The target is shikimate kinase from Acidimicrobiales, an enzyme of the pathway that supplies aromatic amino acids. The site is mostly helical, pairing the target's N-terminal helix with helices near its C-terminus, where hydrophobic patches lie among charged side chains.

Target sequence: MPLLRHLTLVQAQRRSWRRGLRVSKISVSFASCTCFTDGVSTTRSSETGKPAHKNIVLTGFMGTGKSTVGRLLAIELGRDFVDTDNMIVSRHGPIAEIFADHGEAHFRSIERDLARELAAQVGLVVATGGGMLLQDEVGEALAGHQLFCLTAPADVIVARVLADSSGVVRPLLAGPDAEANAVQLLTERALRYRMFEQVDTDGLTPAQVVAEIRRRISPAADNS

The starting design is a three-helix minibinder of 64 residues: DDEDFELDFEALKFVMVIAFRKFLKLKGKEPRPFTEDDADKLKDNKEFEEIYLMVYNKAKKNRR

Backbone model:
């Protein structure tokens, strides 16, 4: 019964997504103005300050293109780009070694410290590790910024997770049945990611994903 | 209505993909994306249903 019910829902959802995706991708108006570079108003501490320079924080599963999209978005906005896993590696060494030497809880404490550091900054584009924003303390620290969860087809995500030797996911999949551990990780995180604003990357290039994010961070402007 | 569907729908996509990969592996085949043609062929396949239920039940054990 679960299989037949699932297949019915998947078929209905694919038709709905396909229709919505087609309309969104084809009919997108390109009224995006080329903005001049006055976005230098940089401090969020001003009492009358505009939130124009809130950090943009990307989360989601590996395979969604967070770093690629984040780097391109930062270039287009004239902002600095940060990848939190790369920062941790640069400061503390390979993540797999952190897990092996000090355990997952220590790695999560490093992520929390980094979140507090980044939350105090403005004007960044941040690509986060997949588990980082799922910590309540991190979510609270970054709540004043603009958070987006990139999503991708399940086939893409599963292939990347099972093939990945990066050292963040591999320790979490340890044991005799990596696929079973993967399903538990993926299903748990999929539910938790729903608390963030979702940006679907299916069928989109990185530039198109960037354009969608830029549309969402700019209010539907009466200046258009 | 459908808090169970909304909470589980994205999870069900992962369950299906992993079940299909396990099914192909048992048949000695390389992993590949699940398609609508596969859905039509496998909807009445008891071996695949058993694998799907095994993966589905594993995923449910993490729900609270």
């Amino acid at each position: 019964m679960p299989l037949l019910r699932h297949l019915t829902l998947v078929q209905a959802q694919r038709r709905s997504w396909r229709r919505g995706l087609r309309v969104s991708k084809i009919s997108v108006s390109f009224a995006s103005c080329t903005c001049f570079t006055d976005g230098v108003s940089t401090t969020r501490s001003s009492e009358t300050g505009k939130p124009a320079h809130k950090n943009i924080v990307l989360t989601g599963f590996m395979g969604t293109g967070k770093s690629t999209v984040g780097r391109l978005l930062a270039i287009e906005l004239g902002r600095d780009f940060v990848d939190t896993d790369n920062m941790i590696v640069s400061r503390h060494g390979p993540i797999a070694e952190i897990f092996a030497d000090h355990g997952e809880a220590h790695f999560r404490s490093i992520e929390r410290d980094l979140a507090r550091e980044l939350a105090a900054q403005v004007g960044l584009v941040v690509a986060t590790g997949g588990g980082m924003l799922l910590q309540d303390e991190v979510g609270e620290a970054l709540a004043g910024h603009q958070l987006f969860c990139l999503t991708a087809p399940a086939d893409v995500i599963v292939a990347r997770v099972l093939a990945d030797s990066s050292g963040v996911v591999r320790p979490l999949l340890a044991g005799p049945d990596a696929e079973a551990n993967a399903v538990q990780l993926l299903t748990e995180r999929a539910l938790r990611y729903r608390m963030f604003e979702q940006v679907d990357t299916d069928g989109l290039t990185p530039a198109q994903v960037v354009a969608e994010i830029r549309r969402r961070i700019s209010p539907a402007a009466d200046n258009s | 209505d459908d808090e169970d569907f909304e909470l589980d729908f994205e999870a069900l996509k992962f369950v299906m993909v992993i079940a299909f990969r396990k099914f192909l592996k048992l048949k000695g085949k390389e992993p590949r994306p699940f398609t609508e043609d596969d859905a039509d062929k496998l909807k009445d396949n008891k071996e695949f249903e058993e694998i799907y239920l095994m993966v589905y039940n594993k995923a449910k054990k993490n729900r609270r």

All structures and outcomes here are computed by a prediction model, not measured in an assay. Each candidate is built on the current lead, the best design so far, and compared with it. Edited positions always belong to the binder.

## Candidate 1: positions 48 and 62

Phe48→Leu and Asn62→His alter helix 3, where Phe48 rests against target Leu3 and Asn62 hydrogen-bonds to the backbone of target Gln184. The prediction is essentially unchanged, so neither edit is kept. Leu48 still meets Leu3 and His62 hydrogen-bonds to Gln184, suggesting that both do much the same job as before.

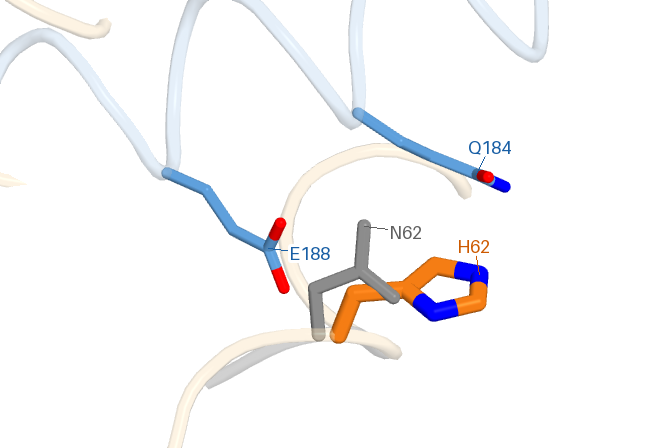
Asn62→His beside target Gln184 and Glu188, with the old side chain gray, the new one orange and target residues blue. Here and below, any dashes link polar atoms that lie close in one sampled model; the description keeps to bonds found in a majority of the models.

## Candidate 2: positions 13 and 63

Lys13→Glu reverses a helix 1 charge lying against target Trp17, and Arg63→Tyr changes a tail residue with no steady partner. The candidate is predicted to bind far worse and is dropped. Glu13 only grazes the target, Tyr63 meets target Thr187, and helix 3 loses contact with target Pro2. Either edit could be responsible.

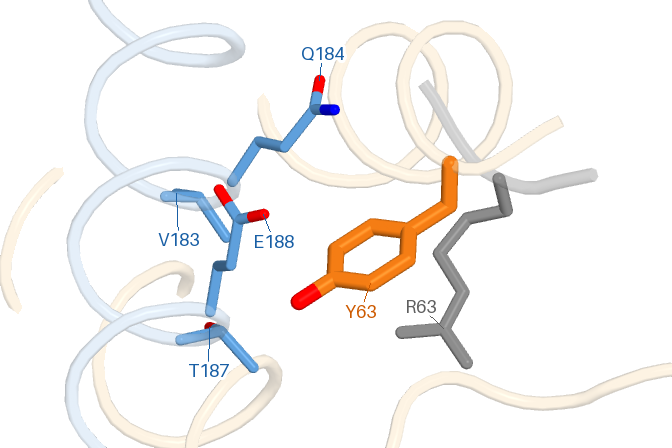
Arg63→Tyr near target Val183, Gln184, Thr187 and Glu188, with the old binder overlaid on the new pose.

## Candidate 3: positions 7 and 12

Leu7→Tyr and Leu12→Ile both fall in helix 1. Leu7 has no lasting contact, while Leu12 touches target His6 and shares a backbone hydrogen bond with it. The pair comes out ahead in the prediction and becomes the current lead. Tyr7 reaches target Leu9, whereas Ile12 only brushes target His6 and Val10. The larger aromatic side chain may put an idle position to work, though its effect is not isolated.

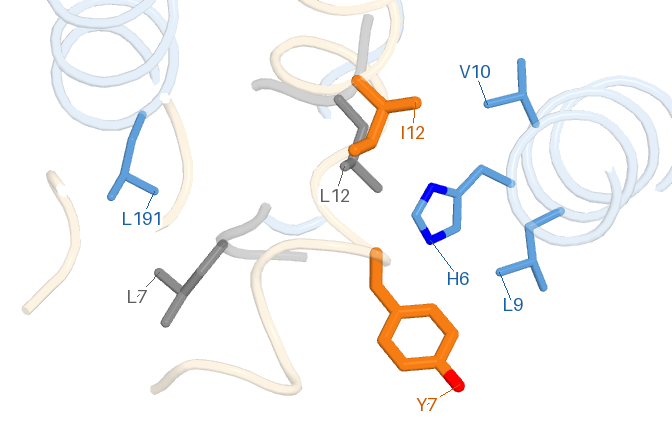
Leu12→Ile and Leu7→Tyr with target His6, Leu9, Val10 and Leu191.

## Candidate 4: positions 36 and 62

Glu36→Asp shortens a helix 2 acid paired with target Arg14, and Asn62→Leu replaces a polar neighbor of target Gln184. The predicted effect is positive, and both edits carry forward. Asp36 forms salt bridges with target Arg14 and Arg18, and Leu62 settles against target Ala180 and Asn181. The binder also shifts, pairing its Glu6 with target Arg194 and letting its Tyr7 hydrogen-bond to Gln184. The gain may come from nonpolar packing at the end of helix 3, the new pose, or both.

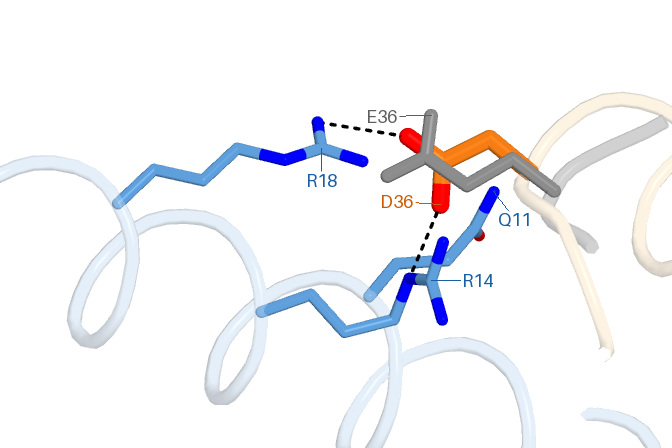
Glu36→Asp with target Gln11, Arg14 and Arg18.

## Candidate 5: positions 8, 15 and 17

Helix 1 receives Asp8→Glu, Val15→Thr and Val17→Ile. Asp8 has no regular partner, Val15 touches target Val183, and Val17 covers target Ala154, Asp155 and Val158. Together the edits are predicted to stabilize the complex, and all join the current lead. Glu8 and Thr15 make only faint contact, while Ile17 covers the same patch with an extra carbon. Binder Phe14 gains contact with target Val158, and binder Tyr7 with target Leu191, so fuller hydrophobic packing is a plausible reason.

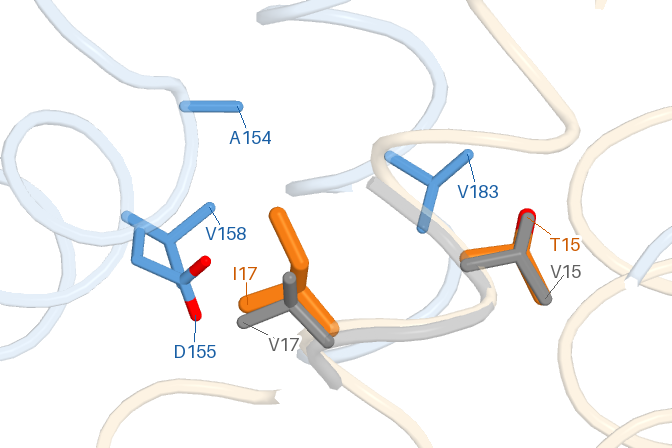
Val17→Ile and Val15→Thr with target Ala154, Asp155, Val158 and Val183.

## Candidate 6: positions 62 and 63

Leu62→Tyr replaces a side chain lying across target Ala180, Asn181 and Gln184, and Arg63→Tyr one that skims Gln184. This candidate falls behind in the prediction and is set aside. Tyr62 hydrogen-bonds to target Asp177 and Gln184, Tyr63 stays marginal, and binder Tyr7 loses its hydrogen bond. The new polar contacts may not make up for leucine's packing.

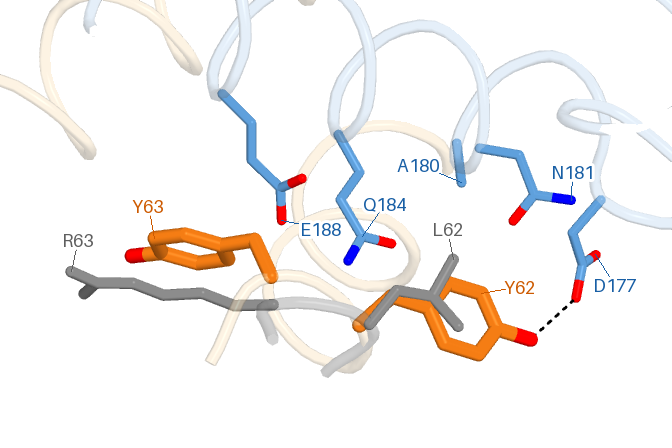
Leu62→Tyr and Arg63→Tyr with target Asp177, Ala180, Asn181 and Gln184.

## Candidate 7: positions 12 and 15

Ile12→Leu and Thr15→Val restore two starting residues, where Ile12 meets target His6 and Thr15 just reaches target Val183. The predicted effect is negative, so the current lead stands. Leu12 adds target Leu9 and Val15 sits more firmly against Val183, yet helix 3 loses contacts with target Asp177, Glu179 and Gln184. Local gains on one helix may unsettle its neighbor.

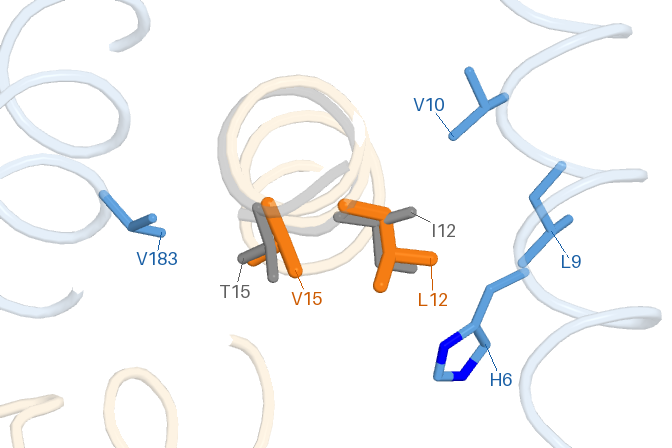
Ile12→Leu and Thr15→Val with target His6, Leu9, Val10 and Val183.

## Candidate 8: positions 12, 21 and 59

The edits are Ile12→Gln beside target His6, Arg21→Tyr against target Ala159 and Leu162, and Ala59→Trp against target Ala180 and Val183. They are predicted to destabilize the complex and are discarded. Gln12 keeps His6, Tyr21 keeps only Leu162, and Trp59 adds a hydrogen bond to target Gln184. The binder's loop loses contacts with target Arg14 and Asp155, perhaps because the bulky rings change how it sits.

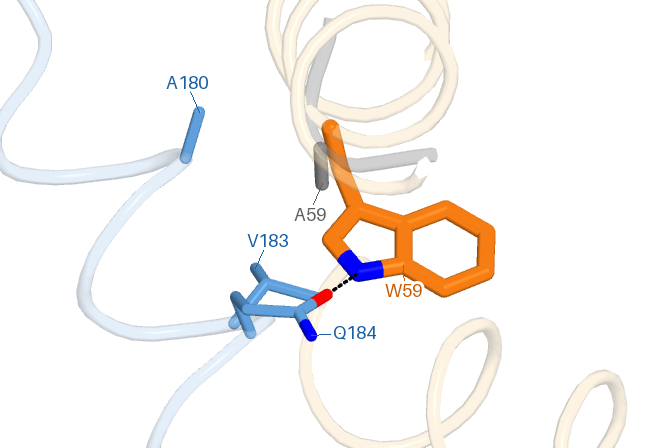
Ala59→Trp with target Ala180, Val183 and Gln184.

## Candidate 9: positions 12 and 32

Ile12→His changes the neighbor of target His6, and Arg32→Tyr a loop residue outside the interface. Predicted binding stays about level, and neither is adopted. His12 touches target His6, Leu7 and Val10, while Tyr32 remains unengaged. Contacts lost by binder Phe9 and Met16 may offset the wider reach.

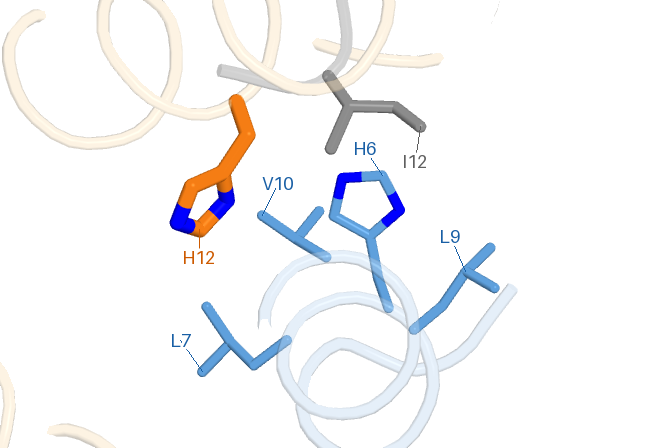
Ile12→His with target His6, Leu7, Leu9 and Val10.

## Candidate 10: positions 2 and 36

Asp2→Asn neutralizes the partner of target Lys25, and Asp36→Glu lengthens the acid bonded to target Gln11 and Arg14. The prediction hardly moves, leaving the current lead in place. Asn2 disengages and Glu36 keeps only glancing contact. Both salt bridges seem dispensable, as exposed ones often are when water competes for the charges.

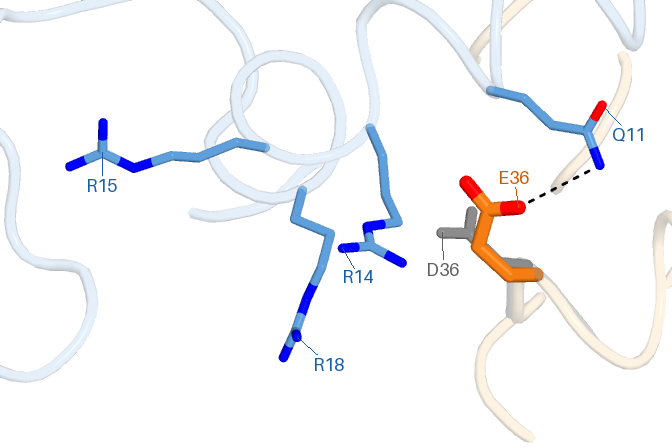
Asp36→Glu with target Gln11, Arg14, Arg15 and Arg18.

## Candidate 11: positions 15 and 62

Thr15→Leu enlarges a side chain that grazes target Val183, and Leu62→Thr shrinks the one covering target Ala180, Asn181 and Gln184. The candidate comes out far behind in the prediction and is dropped. Leu15 meets target Thr187, and Thr62 has no steady partner. Binder Glu6 loses its salt bridge and binder Tyr7 its hydrogen bond. Added bulk at 15, lost packing at 62, or both may be responsible.

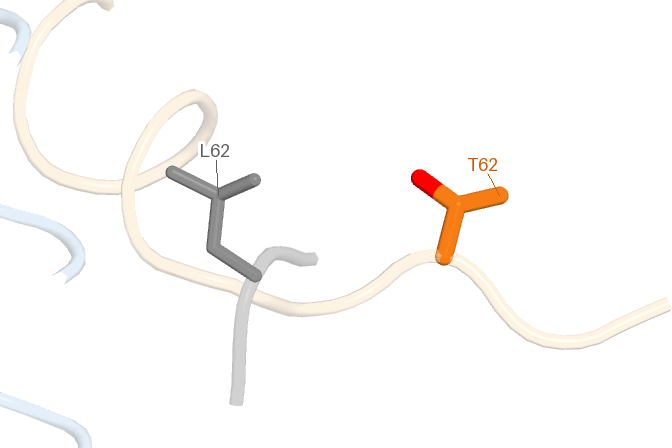
Leu62→Thr, with the old binder overlaid on the new pose and no target residue near enough to draw.

## Candidate 12: positions 27 and 55

Lys27→Asn alters an unengaged helix 1 residue, and Val55→Leu a helix 3 residue against target Glu179. The predicted effect is neutral, and neither is kept. Asn27 stays free, while Leu55 extends to target Ala180 and Val183. Binder Arg21 loses target Leu162, which may cancel any gain.

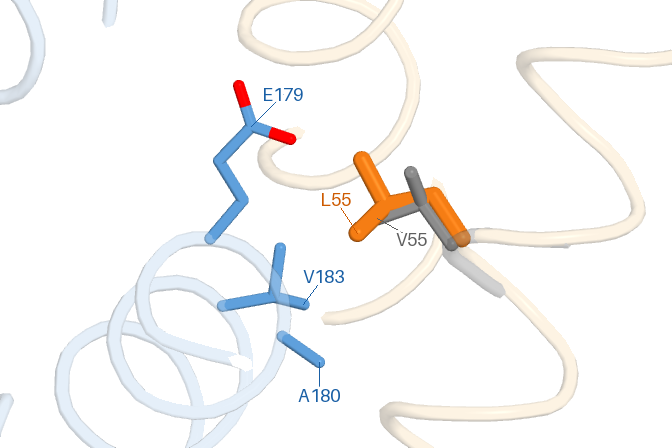
Val55→Leu with target Glu179, Ala180 and Val183.

## Candidate 13: positions 49 and 58

Glu49→Ser and Lys58→Ile remove charges from helix 3, where Glu49 touches target Leu3 and Lys58 forms a salt bridge with target Asp177. The candidate is predicted to bind about as well as the current lead, which stays. Ser49 just reaches Leu3, and Ile58 lies against Asp177 and target Ala180. Nonpolar contact may substitute for the charge pair.

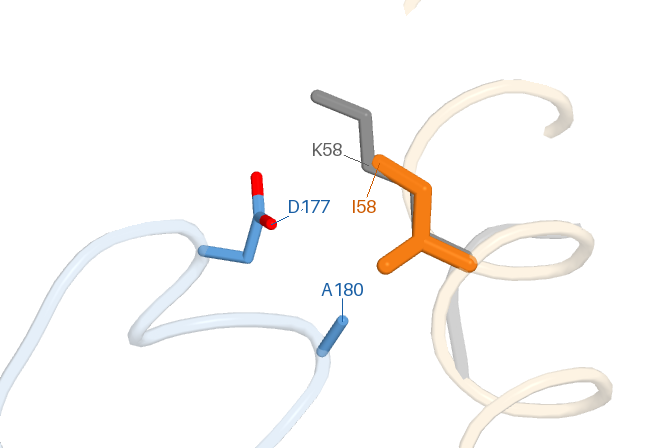
Lys58→Ile with target Asp177 and Ala180.

## Candidate 14: positions 9 and 39

Phe9→Leu removes a ring lying on target Leu9 and Gln13, and Ala39→Lys lengthens a helix 2 residue beside target Gln11. The prediction is a near tie, so neither carries forward. The new leucine keeps both partners, suggesting that the ring is optional. Lys39 reaches target Leu7 but brings its positive charge near target Arg14, possibly an even trade.

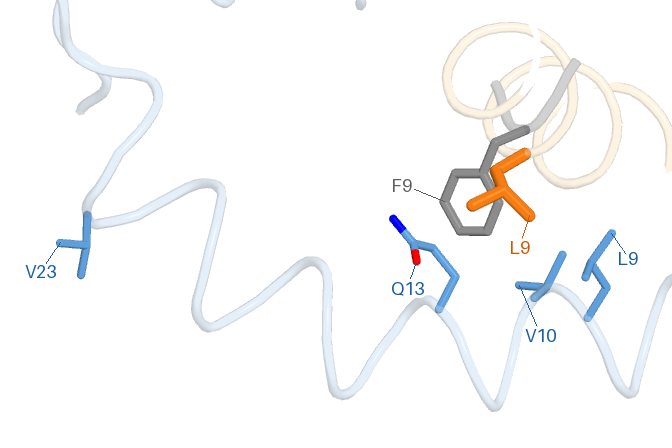
Binder Phe9→Leu with target Leu9, Val10, Gln13 and Val23.

## Candidate 15: positions 6 and 11

Glu6→Lys reverses the charge paired with target Arg194, and Ala11→Asp replaces a methyl group that skims target Val183 and Thr187. The result is predicted to bind worse and is rejected. Both new side chains make only slight contact, and the salt bridge disappears. Lysine facing arginine is a likely cost, as is an acid beside nonpolar Val183.

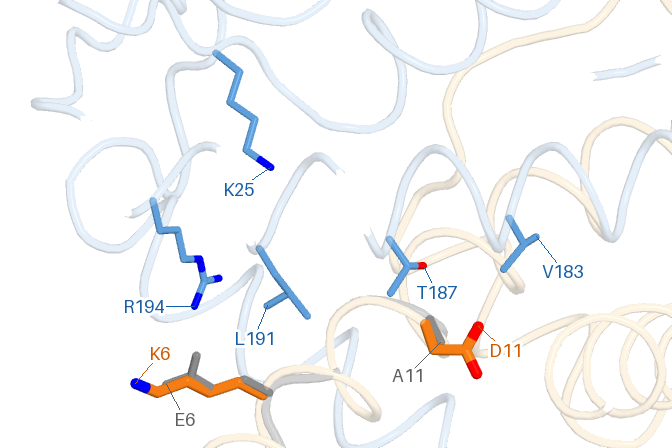
Glu6→Lys and Ala11→Asp with target Val183, Thr187, Leu191 and Arg194.

## Candidate 16: positions 11, 12 and 52

Ala11→Gly, Ile12→Leu and Tyr52→Arg come together. Ala11 lies near target Val183 and Thr187, Ile12 touches target His6, and Tyr52 covers target Leu3 and His6, hydrogen-bonding to the latter. The set is predicted to destabilize the complex and is not kept. Leu12 and Arg52 have no steady contact, Gly11 only skims Thr187, and binder Met16 and Phe34 lose contacts with the target's N-terminal helix. Glycine may also loosen helix 1.

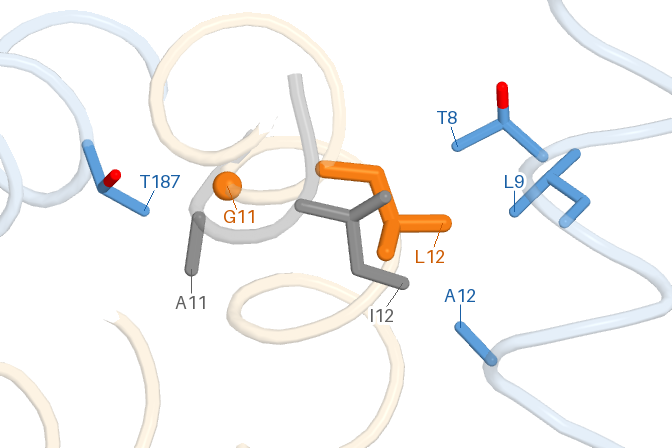
Ile12→Leu and Ala11→Gly near target Thr8, Leu9, Ala12 and Thr187, with the old binder overlaid on the new pose.

## Candidate 17: positions 8, 52 and 55

Glu8→Ala trims a residue that brushes target His6, Tyr52→Arg again removes the ring over target Leu3 and His6, and Val55→Ile enlarges a neighbor of target Glu179. Predicted binding is little changed, and the current lead remains. Ala8 and Arg52 lack partners, Ile55 keeps Glu179, and the pose shifts, bringing binder Glu10 against target Arg194. Tyr52 thus seems replaceable in this setting, hinting that Gly11 or Leu12 contributes to the previous candidate's decline.

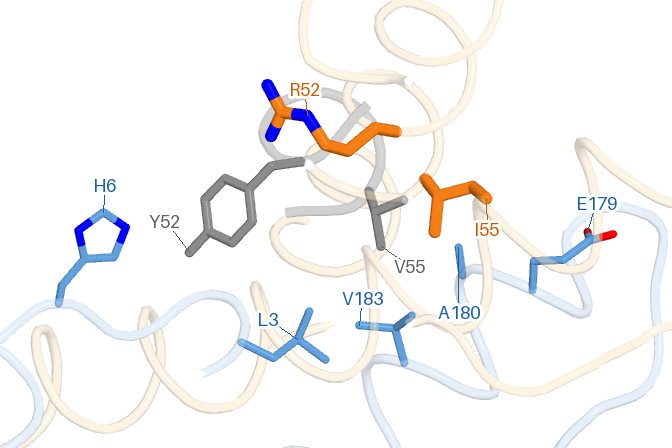
Val55→Ile and Tyr52→Arg with target Leu3, His6, Glu179, Ala180 and Val183.

## Candidate 18: positions 13 and 64

Lys13→Pro changes a helix 1 residue now touching target Ala154, and Arg64→Gln a terminal residue skimming target Gln184 and Glu188. The candidate draws roughly level in the prediction and is not adopted. Pro13 makes light contact and Gln64 has no steady partner. Binder Glu8 gains a salt bridge with target Arg5 as binder Tyr7 loses its hydrogen bond. The contacts do not explain why proline, usually disruptive in a helix, is tolerated.

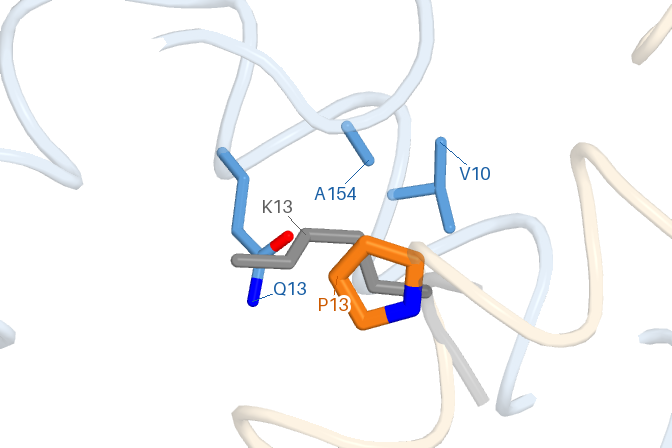
Lys13→Pro with target Val10, Gln13 and Ala154.

## What this target wants from a binder

The best design is candidate 5, which is predicted to bind far better than the start and has a confidently modelled interface. It carries Leu7→Tyr, Asp8→Glu, Leu12→Ile, Val15→Thr, Val17→Ile, Glu36→Asp and Asn62→Leu.

Final sequence: DDEDFEYEFEAIKFTMIIAFRKFLKLKGKEPRPFTDDDADKLKDNKEFEEIYLMVYNKAKKLRR

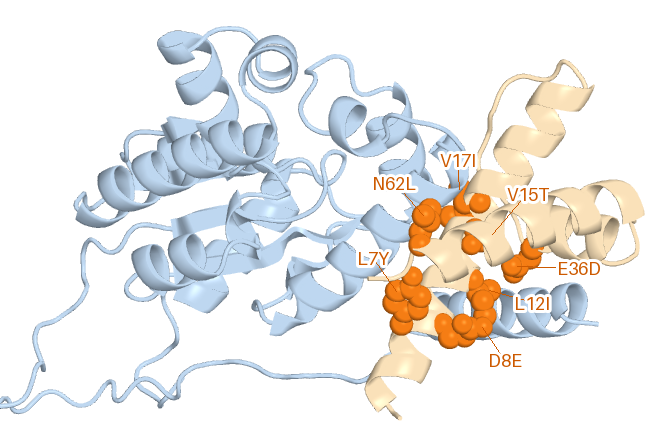
The whole final complex, with the target pale blue, the binder pale orange and side chains that differ from the start as orange spheres.

Helix 1 carries much of the modelled interface. Its Phe14, Ile17 and Ile18 cover the hydrophobic surface around target Ala154, Val158 and Val183, although positions 14 and 18 are never varied. Binder Met16, Phe48 and Tyr52 gather around target Leu3 on the other side of the site.

The predictions favor tyrosine at binder position 7, against target Thr187 and Leu191, an acid at 6 facing target Arg194, and leucine at 62 over target Ala180 and Asn181. They also favor isoleucine at 12 paired with threonine at 15, and alanine at 11 and 59. Because every candidate combines edits, these preferences are inferences.

The predictions argue against lysine at 6 with aspartate at 11, against returning to leucine at 12, and against tyrosine at 63. The largest predicted losses come from glutamate at 13 with tyrosine at 63, and from leucine at 15 with threonine at 62. Salt bridges from positions 2, 36 and 58 appear less important. Overall, the predictions favor snug nonpolar packing that keeps helices 1 and 3 seated together over extra contacts at any single position.